# Fitting a minibinder to a ChsH2 OB-fold surface

How does a small protein grip a surface where nonpolar side chains, charges and backbone groups lie side by side? Covering nonpolar atoms is generally favorable, but a polar group removed from water needs a new partner. The target here, a ChsH2 C-terminal OB-fold domain-containing protein from Verticiella, presents this mixture across its strands and loops.

Target sequence: MTQPADPVQPAMYVDAGDGTLDLLFLECGHCGSLSFPASAYGCRQCGAPAEAGRTARRPGRARLRQFATVHQNLSPALPAPYVVGELELAPGLVEEGVLGVADEAGLQPGMAMRAVPVTTADGRYACRFVPAGEAA

Starting minibinder, 71 residues: DDDDDYLVGIFHRVGNLTVLFLRYGDRVWVKVDNRIVEIDELEWRSRNEAIVRFEYDGRTYRYPVRFRRLQ

In silico complex, binder last:
Amino acid sequence: MTQPADPVQPAMYVDAGDGTLDLLFLECGHCGSLSFPASAYGCRQCGAPAEAGRTARRPGRARLRQFATVHQNLSPALPAPYVVGELELAPGLVEEGVLGVADEAGLQPGMAMRAVPVTTADGRYACRFVPAGEAA
Amino acid sequence: DDDDDYLVGIFHRVGNLTVLFLRYGDRVWVKVDNRIVEIDELEWRSRNEAIVRFEYDGRTYRYPVRFRRLQ
């Protein structure tokens, strides 16, 4: 029987089954704010402990803020060149991620991005962010 | 150690200066304005946290950095 592929970071995202990823957040039980990832130690807004919240699964939508191309071969797992983006996953909730693009052409600050799976050499899936028109 | 093999850094802005911290294993790089800057001192506070000291344009910078791996 074939097993489903595993995520590289199971606390952070899950395959949505439609060619995109959902992201896993900690939703605070006190103030309702989202923190990332779902395994966060507590609420980023009010400081409530993680035990007062719950996992909230949301479509992997983001707004692109800054981005930069890394031209150096720093890791065999992520060959240069690659583009790193600063991604707003929710209002005021910013995380860095790898963009699933060949270069910075067509990227603009503020553009809508979507998390998508990319198969790694070991058969698991990783997360990349692509322009939302390419995912949707 | 699989947590230390790679990372996406942290963007930081000081005025018009954009700083990106990158990591592979125990090695850390600082990218400033598309240039890799030599690090003067690297002090690990935990598996994923370090104090990074570097000089740029005649000034000394010292940042606490928490590395993440969203990939």

All structures and outcomes below are computational predictions, not measurements. Each step applies one mutation to the best design so far, called the incumbent.

## The third-strand loop and the first strand

Step 1 is I36R, in a binder loop where Ile36 rests against the target's Gln72. With this mutation, predicted binding weakens. Arg36 cannot be placed with confidence, so there are no reliable contacts to explain the loss. Ile36 stays.

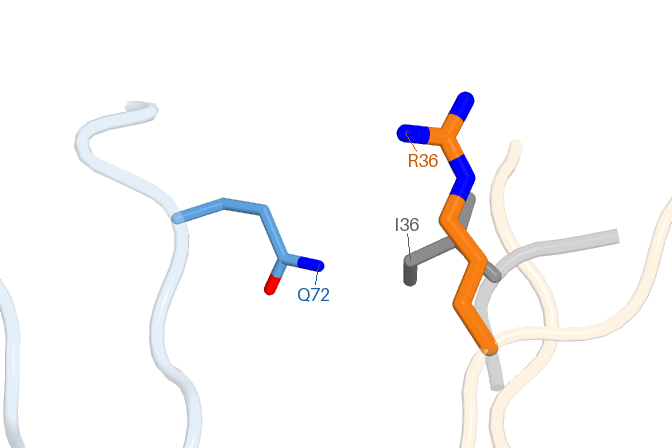
I36R beside the target's Gln72, with the old side chain gray, the new one orange and target residues blue. Dashes in these pictures mark polar contacts in a single prediction; some don't hold up in repeat predictions, and the text doesn't count them.

Step 2, I10T, changes a first-strand residue that only grazes the target's Glu96. In the modelled complex, the variant binds about as favorably as the incumbent. Thr10 grazes Glu96 too, while the binder's Leu7 picks up the target's Leu74 and Tyr82 and its Val8 loses Glu96. So light a contact probably leaves polarity with little effect, and the mutation is not kept.

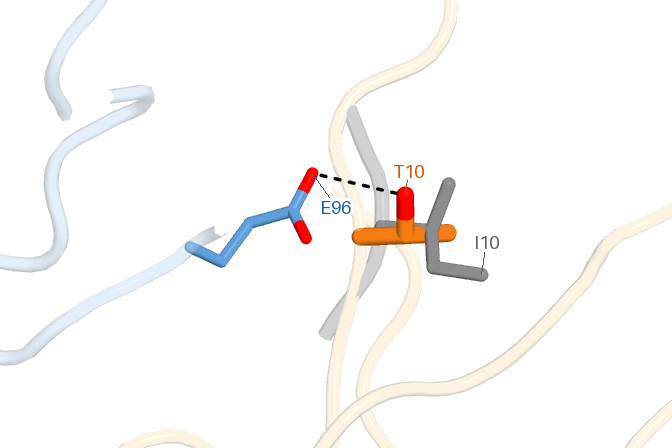
I10T with the target's Glu96.

Step 3, V8I, enlarges a residue on the same strand that lies against the target's Val84, Glu96 and Gly97. The predicted reading is no real difference in affinity. Ile8 holds no steady contact, which suggests that the valine's packing contributes little. The incumbent stands.

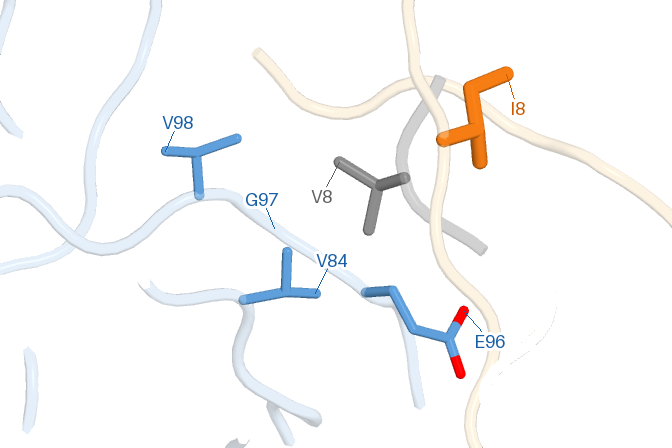
V8I with the target's Val84, Glu96, Gly97 and Val98.

## The C-terminal tail

Step 4, L70A, trims a tail leucine that sits among the target's Met12, Tyr13, Phe36, Cys127 and Phe129. The prediction is essentially no change in binding. Ala70 merely brushes the target's Leu78 and Val98. The contacts do not explain why giving up so much nonpolar packing costs so little. Leu70 is retained.

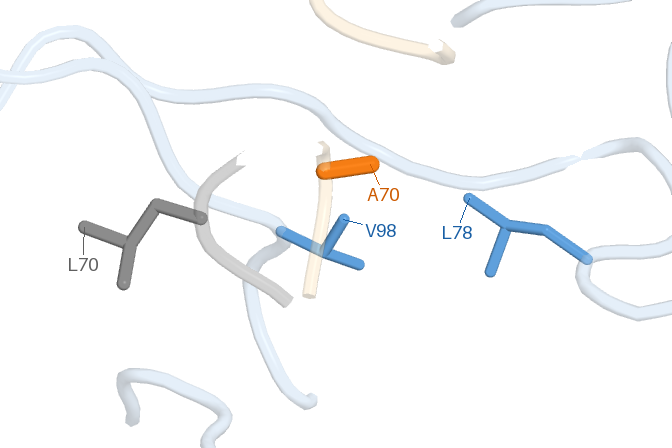
L70A with the target's Leu78 and Val98, the old binder overlaid on the new pose.

Step 5, Q71I, replaces the binder's last residue, which makes a backbone hydrogen bond to the target's Tyr13. Predicted binding strength is far higher than for the incumbent. Ile71 nestles among the target's Tyr13, Phe36, Leu89, Glu95, Cys127 and Phe129, and its backbone hydrogen-bonds to those of Glu96 and Val98.

The tail rearranges, with Ile71 taking over much of the pocket that Leu70 occupied. The binder's Arg68 gains a salt bridge to the target's Glu96, and its Leu7 and Leu20 meet Tyr82 and Val84, respectively. The likely advantage is that one residue now both fills a hydrophobic pocket and pairs with the target's backbone. Q71I becomes the incumbent.

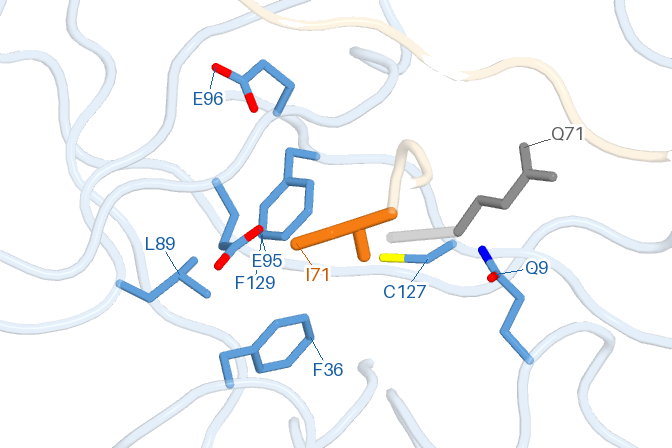
Q71I with the target's Phe36, Leu89, Glu95, Glu96, Cys127 and Phe129, the old binder overlaid on the new pose.

## The sheet face and adjoining loop

Step 6, L20V, shortens the second-strand residue that now touches the target's Val84. Computed affinity declines relative to the incumbent. Val20 only skims the target's Ala68, the binder's Phe11 loses its backbone hydrogen bond to Glu96, and its Thr18 stops packing against Gln66. Valine seems too short to reach Val84, so Leu20 stays.

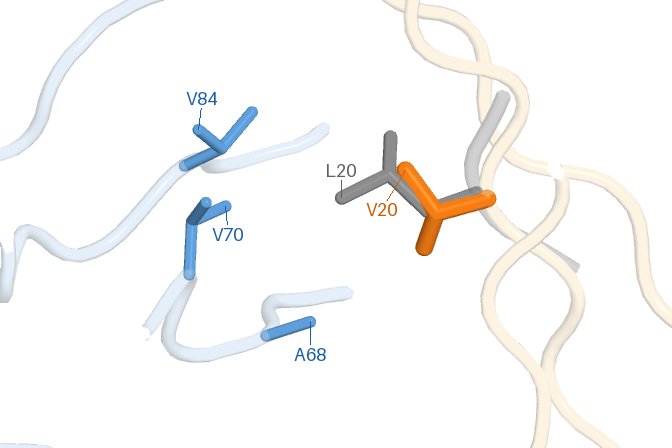
L20V with the target's Ala68, Val70 and Val84.

Step 7, N34S, alters a binder loop residue with no lasting target contact. With the mutation applied, predicted binding remains about the same. Ser34 makes no steady contact either, so there is probably nothing to gain or lose in this pose. The mutation is not adopted.

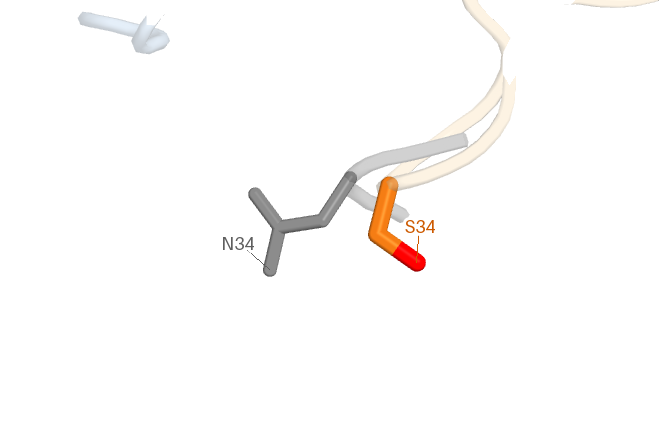
N34S, with no target residue near enough to be drawn.

Step 8, R13K, swaps a first-strand arginine that just reaches the target's Gln66. The variant is modelled to bind about as well as the incumbent. Lys13 keeps the positive charge but has no steady partner, suggesting that the arginine's faint contact matters little. Arg13 remains.

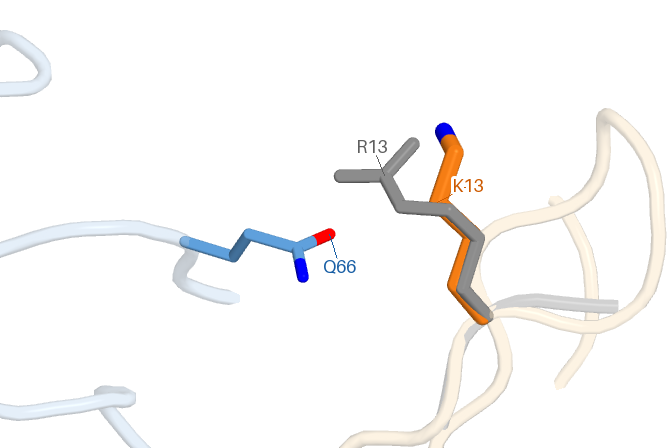
R13K with the target's Gln66.

Step 9, K31F, changes a third-strand lysine that hydrogen-bonds to the backbone of the target's Thr69. The prediction reads as a gain in affinity. Phe31 lies against the target's Val70 and Leu74. The binder's Asn34 now supplies a hydrogen bond to the Thr69 backbone and touches Ala68, while its Arg13 settles against Gln66. The ring probably suits this nonpolar patch better than a charge does, especially with a neighbor taking over the polar role. K31F is carried forward.

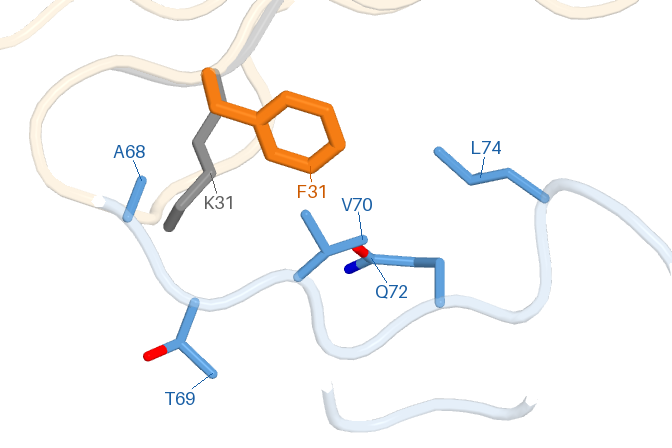
K31F with the target's Ala68, Thr69, Val70, Gln72 and Leu74.

Step 10, Y24T, removes a second-strand ring that covers the target's Leu74, Ser75 and Pro76. The result is a weaker predicted binder. Thr24 only glances off Leu74 and Ser75, and a new contact between the binder's Leu70 and the target's Val98 does not compensate. This loop appears to need a side chain with more reach and breadth, so Tyr24 stays.

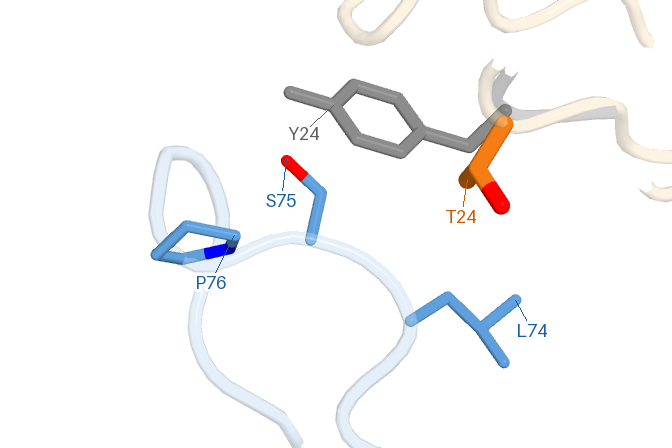
Y24T with the target's Leu74, Ser75 and Pro76.

Step 11, L20W, puts a large ring in place of the leucine that meets the target's Val84. Modelled binding strength is far lower than for the incumbent. Trp20 contacts the target's Val70 instead, while the binder's Tyr6 loses Gln9 and its Leu7 loses Leu74 and Tyr82. Together with L20V, this suggests a space sized for leucine, which valine underfills and tryptophan crowds. The incumbent holds.

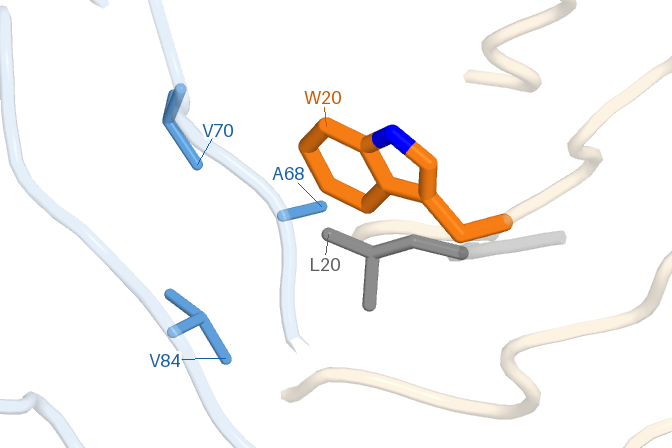
L20W with the target's Ala68, Val70 and Val84.

## The tail pocket and the Gln66 edge

Step 12 is L70K. In the incumbent, Leu70 lies against the target's Val84 and Glu96 and makes a backbone hydrogen bond to Gln9. Computed affinity falls sharply. Lys70 shifts to the target's Leu78 and Val98, close to the like charge of Arg128, and the binder's Arg13, Leu20 and Asn34 all lose packing contacts. Charge repulsion in nonpolar surroundings is a plausible cause. That would fit the tolerance for neutral alanine, although L70A was tried before the tail rearranged. Leu70 stays.

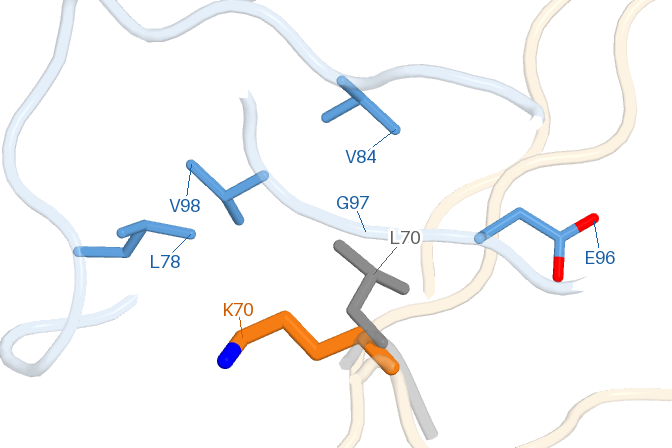
L70K with the target's Leu78, Val84, Glu96, Gly97 and Val98.

Step 13, I71T, changes the residue that fills the pocket around the target's Phe36 and pairs with the Glu96 and Val98 backbones. With this mutation, binding is expected to weaken greatly. Thr71 keeps Phe36, Cys127, Phe129 and the Glu96 hydrogen bond, but loses Tyr13, Leu89, Glu95 and the Val98 bond. Although branched like isoleucine, threonine is probably too small and polar for the pocket. Ile71 is retained.

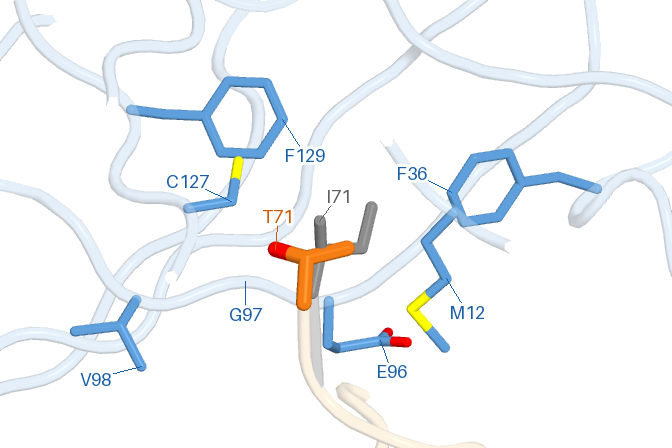
I71T with the target's Met12, Phe36, Glu96, Val98, Cys127 and Phe129.

Step 14, I71M, replaces the same pocket-filling isoleucine with an unbranched chain. In the model, the variant binds less favorably than the incumbent. Met71 reaches the target's Leu23 and keeps Phe36, Leu89, Glu95 and Phe129, but loses Tyr13, Cys127 and the Val98 hydrogen bond. Staying nonpolar may explain why it suffers less than threonine, while its shape seems a poorer fit than isoleucine's. It is not kept.

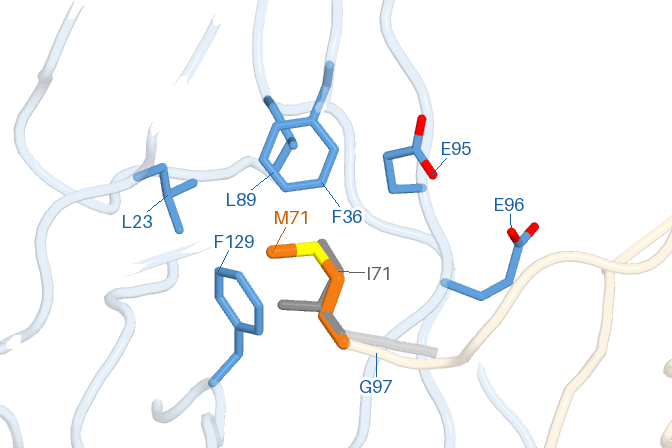
I71M with the target's Leu23, Phe36, Leu89, Glu95 and Phe129.

Step 15, T18Y, enlarges a second-strand threonine that both touches and hydrogen-bonds to the target's Gln66. The prediction points to a loss in affinity. Tyr18 still touches Gln66, but the hydrogen bond is gone, as is the packing of the binder's Arg13 there. Tyrosine likely holds its hydroxyl too far out to replace threonine's. Thr18 remains.

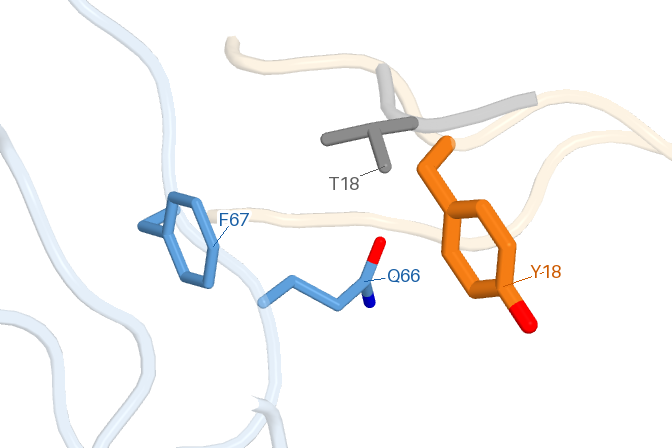
T18Y with the target's Gln66 and Phe67.

Step 16, I71F, puts a ring where isoleucine meets the target's Tyr13, Phe36, Phe129 and their neighbors. The outcome is a poorer predicted binder. Phe71 keeps all of isoleucine's packing partners and also touches the target's Met12, Leu23 and Gly97. Yet the Val98 hydrogen bond disappears, and the binder's Tyr6 loses Gln9. Threonine, methionine and phenylalanine all lack the Val98 bond, suggesting that seating the backbone matters more than adding contacts. Ile71 stays.

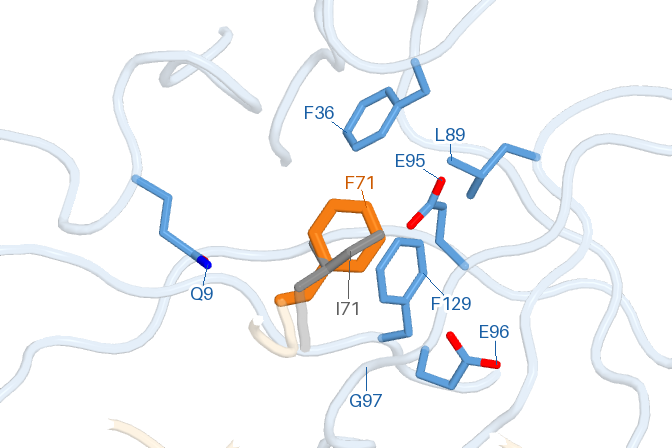
I71F with the target's Gln9, Phe36, Leu89, Glu95, Glu96 and Phe129.

## The loop beside Thr69

Step 17 repeats N34S, now with Phe31 in place. Here the binder's Asn34 touches the target's Ala68 and hydrogen-bonds to Glu104 and the Thr69 backbone. Predicted binding strength is higher than for the incumbent. Ser34 keeps the backbone bond and fits against Thr69 itself, giving up Ala68 and Glu104. The shorter side chain may sit more comfortably, though the contacts alone do not establish this. The mutation made no real difference in step 7, probably because the loop was not yet engaged. This time it is kept.

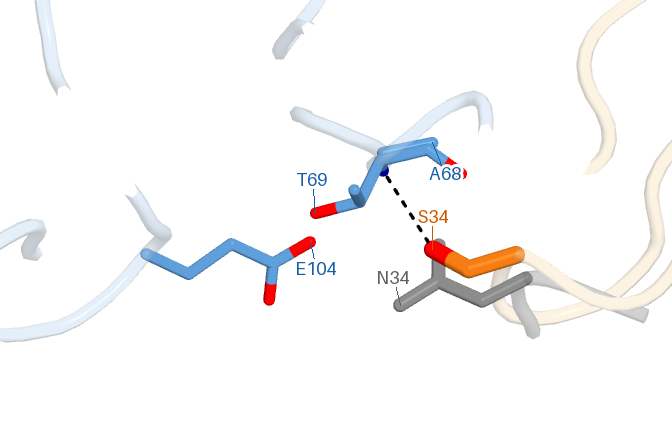
N34S with the target's Ala68, Thr69 and Glu104.

## What the target favors

The best design combines K31F/N34S/Q71I. It is predicted to bind far better than the starting design, and its interface is modelled with confidence.

Final sequence: DDDDDYLVGIFHRVGNLTVLFLRYGDRVWVFVDSRIVEIDELEWRSRNEAIVRFEYDGRTYRYPVRFRRLI

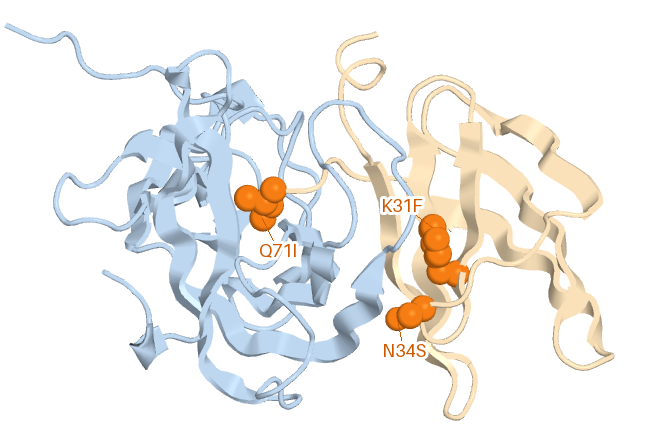
The whole final complex, with the target pale blue, the binder pale orange and side chains that differ from the start as orange spheres.

The predictions favor isoleucine at binder position 71, filling the pocket lined by the target's Tyr13, Phe36, Leu89, Cys127 and Phe129 while pairing with the Glu96 and Val98 backbones. Across the sheet, they favor leucine at position 20 against Val84, and rings at positions 31 and 24 over Val70 and the Leu74 to Pro76 loop. Small hydroxyl side chains suit the polar edges, with Thr18 bonding to the target's Gln66 and, once Phe31 is present, Ser34 to the Thr69 backbone.

The binder's Phe11 packs broadly on the target's strands and its Arg68 forms salt bridges with Glu95 and Glu96, but neither is tested by mutation. Positions 8, 10 and 13 tolerate the modest swaps tried.

The predictions argue against lysine at position 70, arginine at 36, tyrosine at 18, threonine at 24, a smaller or much bulkier residue at 20, and any side chain at 71 that sacrifices the backbone pairing, however much more of the target it touches.